# Side-chain replacements in a nanobody against an isochorismatase-like protein

The target was a bacterial isochorismatase-like domain-containing protein.

Target sequence: MSHGGRLLDRHASLVLMIDVQESYRGKIYAEERFARALKRLLRAAHLVGVPVIATEQYPRGLGPTWPELKELLPENTPVIAKRCLSCWGASGFSDTLRSLARTQVVVCGLETHACVNQTVHDLLERGFQAHVPVDAVSSRFELDYRYGLEKMFHCGAIPATTEMVAFEWLRTADAPEFKAVQQLFK

Starting nanobody, numbered sequentially like the target: EVQLQASGGGLVQAGGSLRLSCAASGSGSFFYYFAWYRQSPGKERELVAKSFGDITGYADSVKGRFTISNDAAKNTVDLQMNSLKPEDTAVYYCNAYFTRPRGSVYYVSTVWGQGTQVTVSS

All structures and binding effects here were computed, and only experiments could confirm them.

## V105H

With V105H in CDR3, the nanobody ranked worse than the starting design, the first template. Val105 had rested against the target's Gly92. Histidine's larger, polar ring may have fitted poorly so close to the target backbone, but the variant gave no reliable pose to check.

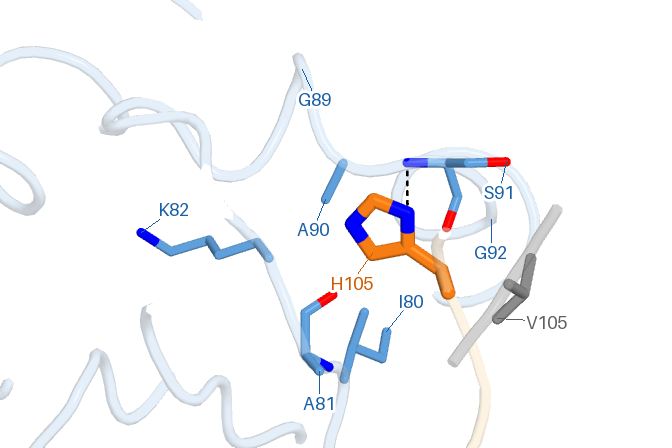
V105H near target Ser91 and Gly92, with the old side chain gray, the new one orange and target residues blue. Each close-up shows one of several predicted models, with close polar atoms joined by dashes; the description keeps to bonds found in a majority of the models.

## Y97L

Predicted affinity fell sharply with Y97L. Tyr97, in CDR3, had lain against the target's Pro64, and with leucine the binder could not be placed with confidence. Aromatic faces pair well with proline rings, so that pairing was plausibly the loss.

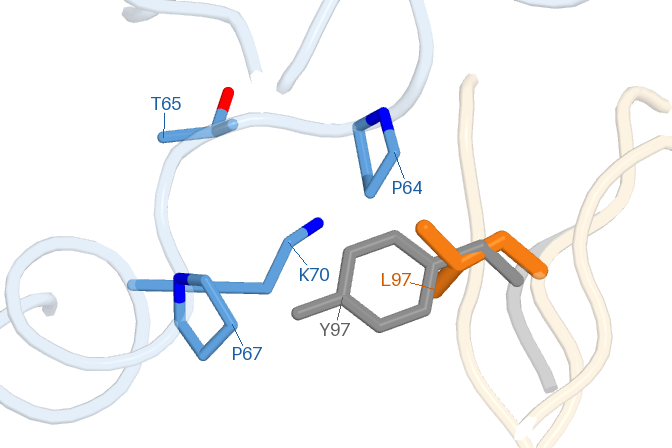
Y97L beside target Pro64 and Lys70.

## Y32F, Y97E, V108N and T110Q

This variant ranked far worse and left the binding mode uncertain. In the template, Tyr32 of CDR1 hydrogen-bonded to target Glu56 and touched Pro59, Arg60, Gly63 and Pro64. Val108 of CDR3 sat against target Glu56 and Val79, while Thr110 only grazed Lys70. Trading the ring at 97 for a charge was one suspect among several.

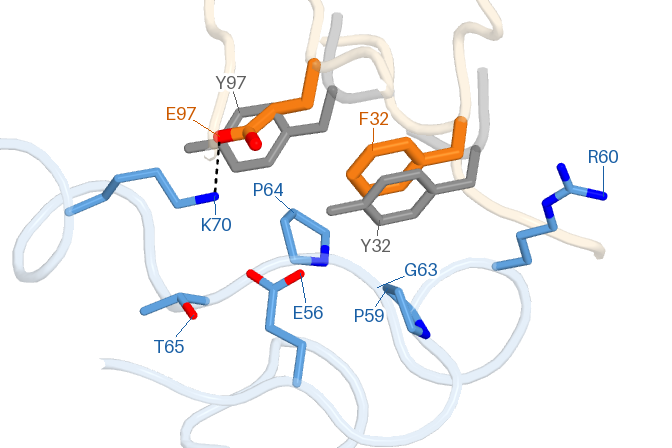
Y32F and Y97E with target Glu56, Pro59, Arg60 and Pro64.

## Y107R

Y107R was expected to give a weaker binder. Tyr107 had covered another target proline, Pro78, and the arginine variant had no dependable pose. A flexible, charged side chain was probably a poor substitute for a flat ring on this nonpolar patch.

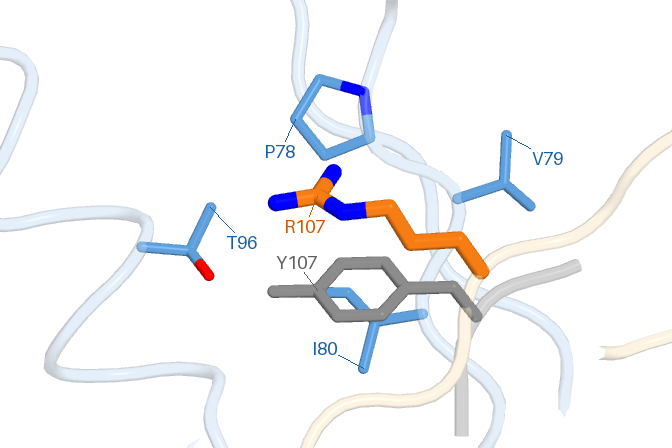
Y107R near target Pro78 and Ile80.

## Y33W, Y107T and V108N

Together these replacements ranked much worse. They enlarged the CDR1 ring touching target Pro64, removed the ring on Pro78 and put a polar amide where valine had met Val79. Any of them could have disturbed the fit, and no trustworthy complex emerged to tell them apart.

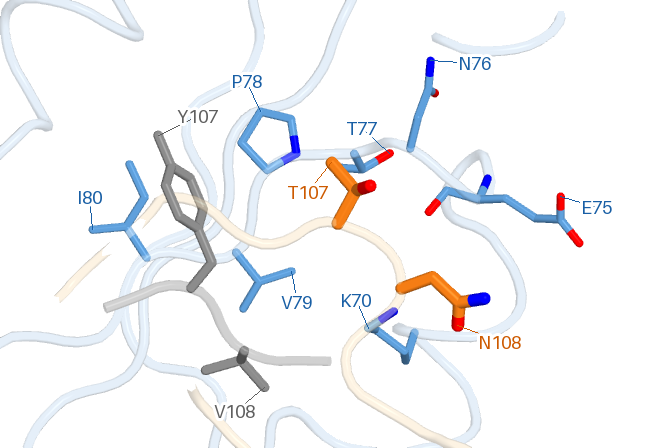
V108N and Y107T, laid onto the template's pose, near target Pro78, Val79 and Ile80.

## F52L

F52L brought a large drop in predicted affinity. Phe52, in CDR2, had spanned target Glu22, Ser23, Leu62 and Gly63. The leucine variant's placement was unresolved, but the result suggested that this patch needed a ring's broad surface as well as hydrophobicity.

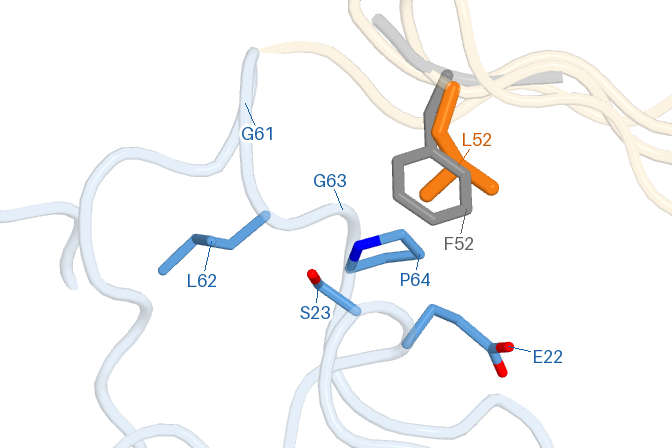
F52L, laid onto the template's pose, among target Glu22, Ser23, Leu62 and Gly63.

## G53A

Predicted affinity rose sharply with G53A, and this variant became the template. Gly53 in CDR2 had only brushed target Arg60, whereas alanine's methyl group settled against Gly61. It may have filled a small gap. Alanine also restricts the backbone more than glycine, which could have steadied the loop carrying Phe52.

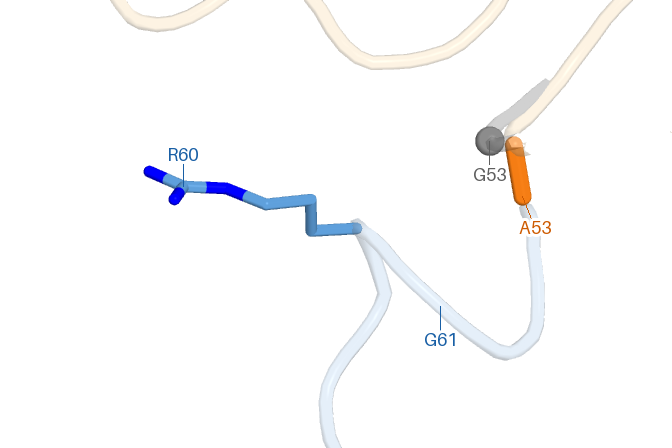
G53A beside target Arg60 and Gly61.

## Y32P, Y33G, F52W and Y97P

This combination ranked far below the new template. It removed the tyrosines surrounding target Pro64 and enlarged the ring at 52, and no convincing pose remained. Beyond the lost packing, the prolines and glycine might have distorted the nanobody's own backbone.

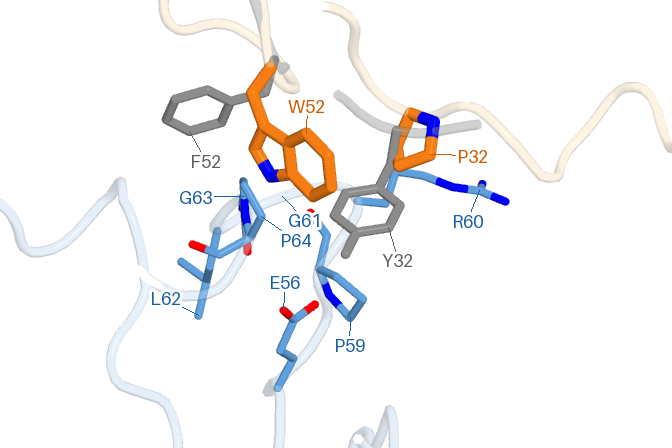
F52W and Y32P, laid onto the template's pose, near target Glu56 and the Pro59 to Pro64 stretch.

## F52W, Y97V, S104D and V108G

This variant was expected to be a much weaker binder. Trp52 kept phenylalanine's contacts and added a hydrogen bond to target Ser23, and Val97 still reached Pro64. Farther along CDR3, however, Asp104 lost serine's backbone hydrogen bond to target Ser91. Gly108 gave up both the packing and the backbone pairing with target Val79, and the unchanged Tyr107 lost its contact with Ile80. A loosened CDR3 was a likely explanation, though no replacement was isolated.

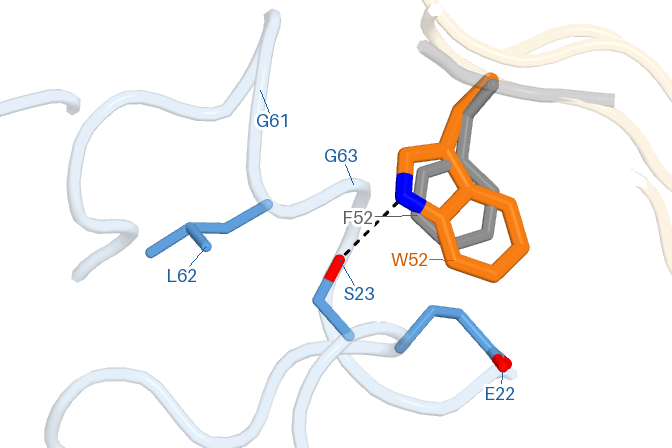
F52W with target Glu22, Ser23, Leu62 and Gly63.

## V108T

On its own, V108T ranked worse. Threonine, similar in shape to valine, kept the backbone bond to target Val79 and gained a hydrogen bond to Glu56, but no longer packed against Val79. In this template, the new bond may not have repaid the lost nonpolar contact and the cost of taking a hydroxyl out of water.

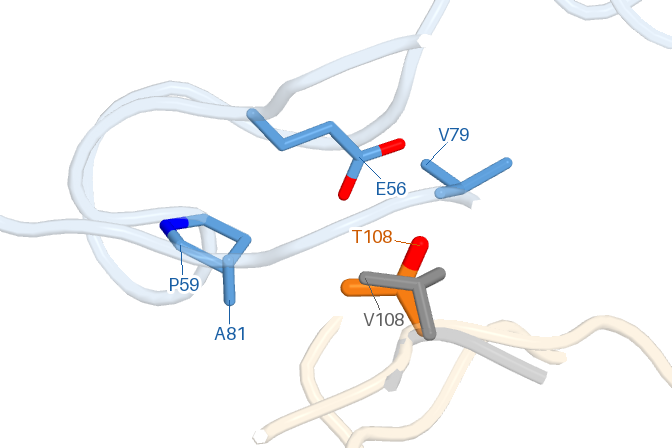
V108T between target Glu56 and Val79.

## F30T, F52Y and V105T

These replacements raised predicted affinity and were carried into the template. Tyr52 kept a ring against target Glu22, Leu62 and Gly63 and hydrogen-bonded to the backbone of Ser23. Thr105 preserved valine's contacts in this template, with Ile80 and Gly92, and bonded to the backbone of Ser91. In CDR1, Thr30 only skimmed target Arg60, where phenylalanine had packed. Adding hydroxyls without changing the underlying shapes at 52 and 105 may have helped, but the gain belonged to the whole set.

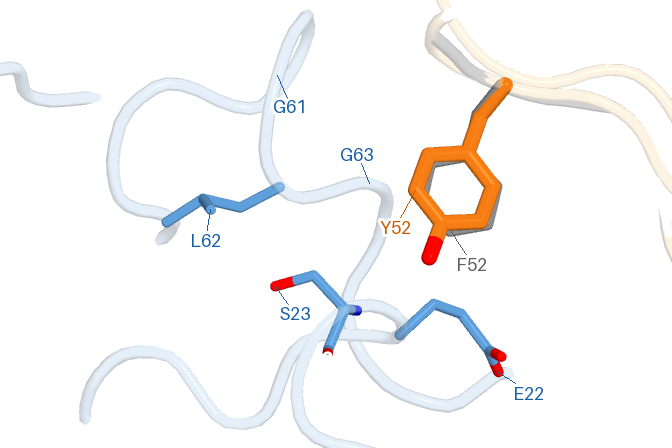
F52Y with target Glu22, Ser23, Leu62 and Gly63.

## Y52F, A53G, T105V and Y106E

This variant ranked worse. The reversions at 52, 53 and 105 removed the hydrogen bonds to the target backbone at Ser23 and Ser91, along with the methyl against Gly61. The binder's Ser104 also lost a hydrogen bond to Ser91. Glu106 kept tyrosine's backbone pairing with target Ala81 and added packing there, so the reversions seemed the likelier cause.

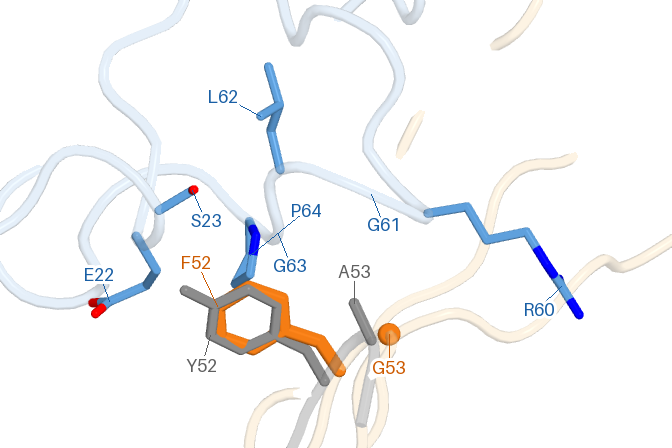
Y52F and A53G near target Ser23, Arg60 and Gly61.

## Y33F

Predicted affinity fell steeply with Y33F, although only a hydroxyl was removed. The nanobody adopted a different pose, with Phe33 against target Glu71 instead of Pro64. Tyr33 had shown no hydrogen bond to the target, so its contacts did not explain this sensitivity.

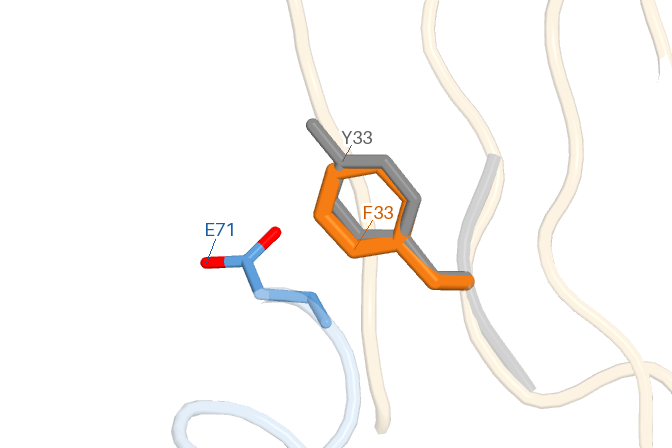
Y33F beside target Glu71, with the old binder laid onto the new pose.

## Y32W, Y33H, K50N and T110L

This set ranked far worse, and the pose shifted. Trp32 lay against target Pro67, Lys70 and Glu71, away from tyrosine's site by Glu56, and His33 hydrogen-bonded to Glu71. In CDR2, Lys50 had formed a salt bridge with target Glu22, despite the like charge of nearby Arg25, whereas Asn50 found no lasting partner. Leu110 left target Lys70 and grazed Glu75. The new contacts apparently could not make up for the original site.

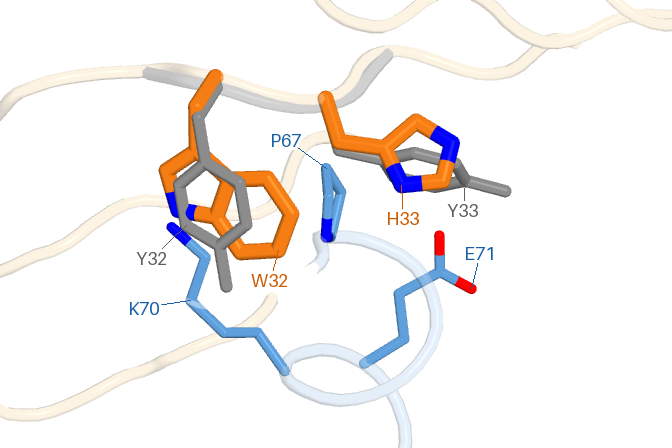
Y32W and Y33H near target Pro67, Lys70 and Glu71, with the old binder laid onto the new pose.

## Y33M, Y52W, T99W and S104Q

A much weaker binder was expected from this variant, whose pose was uncertain. It removed a ring from target Pro64 and replaced the side chains bonded to Ser23 and Ser91. It also put a bulky tryptophan where Thr99 had lightly touched target Pro59 and Ala81. Lost contacts and crowding were both plausible causes.

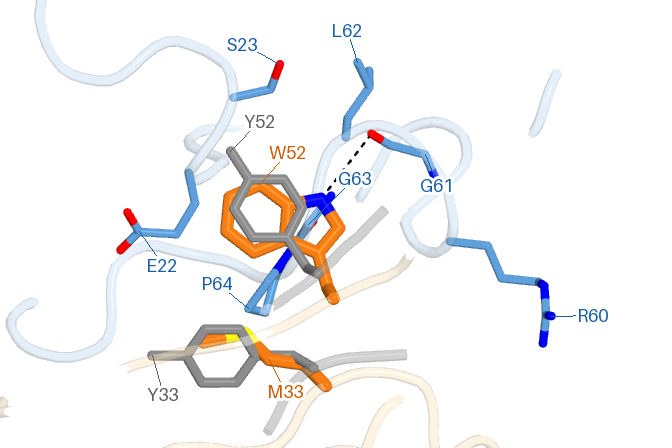
Y52W and Y33M near target Ser23, Leu62 and Pro64.

## S29V, R100Y, Y106E and V108T

Predicted affinity rose with this group, which became the template. Glu106 formed a salt bridge with target Arg60 while keeping its backbone bond to Ala81. Thr108 hydrogen-bonded to Glu56, packed against Glu56 and Pro59, and stayed paired with Val79. The unchanged Tyr107 regained contact with target Pro78. Positions 29 and 100 made no consistent target contact before or after, so any effect was probably indirect.

V108T had ranked worse alone, and Y106E had earlier appeared in a lower-ranking variant without the salt bridge. Their value may have depended on their surroundings, or the other replacements may have carried them.

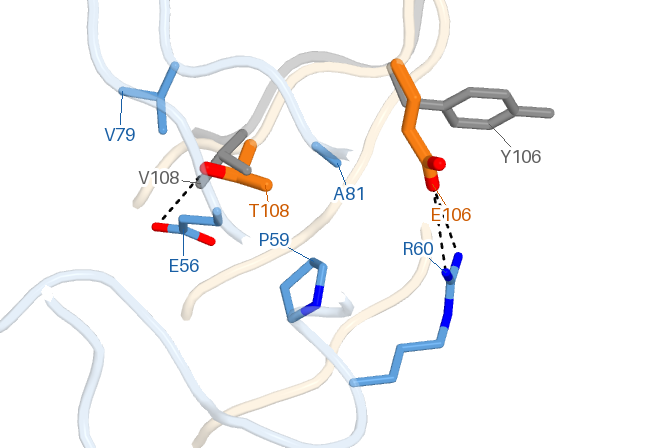
V108T and Y106E with target Glu56, Arg60, Val79 and Ala81.

## Y32F, E106R and T110N

This variant ranked about level with the template, which was retained. Phe32 lost the hydrogen bond to target Glu56 but kept tyrosine's packing. Arg106 lost the salt bridge to Arg60 but stayed paired with Ala81, and Asn110 had only a faint contact with Lys70, where threonine had packed. Unless opposing effects cancelled, neither lost bond was essential, which argued against crediting the previous gain to the salt bridge alone.

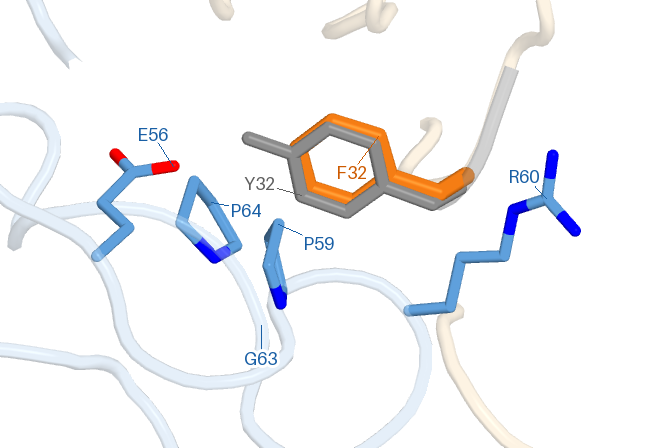
Y32F with target Glu56, Pro59, Arg60, Gly63 and Pro64.

## What the predictions favored at this target

The best design carried S29V, F30T, F52Y, G53A, R100Y, V105T, Y106E and V108T. It ranked far better than the start, with a confidently modelled interface.

Final sequence: EVQLQASGGGLVQAGGSLRLSCAASGSGVTFYYFAWYRQSPGKERELVAKSYADITGYADSVKGRFTISNDAAKNTVDLQMNSLKPEDTAVYYCNAYFTYPRGSTEYTSTVWGQGTQVTVSS

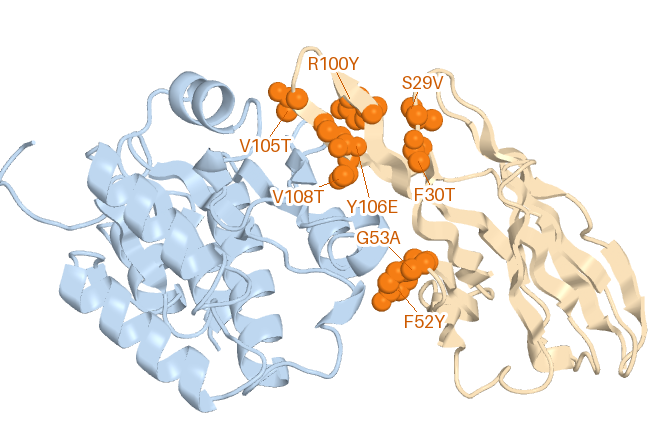
The final complex, with the target pale blue, the binder pale orange and side chains that differ from the start as orange spheres.

The predictions favored aromatic rings against the target's prolines: binder Tyr33 and Tyr97 at Pro64, Tyr107 at Pro78, and a ring at 32 along Pro59 to Pro64, whose hydroxyl seemed dispensable. In CDR2 they favored tyrosine or phenylalanine at 52, over target Glu22, Leu62 and Gly63, and alanine at 53, the only replacement shown to help by itself. Lys50 supplied a positive partner for target Glu22, though it was never tested alone.

In CDR3, the best design paired the backbone of 106 and 108 with target Ala81 and Val79, and placed the small hydroxyl side chains of Ser104 and Thr105 at Ser91. Position 106 appeared to tolerate either charge, while threonine at 108 featured in a gain only alongside other changes.

The predictions argued against leucine at 52 or 97, histidine at 105, arginine at 107 and even phenylalanine at 33. Sets that introduced proline or glycine at contact positions also fared poorly. Overall, they favored keeping the rings and backbone pairing intact and adding small groups beside them.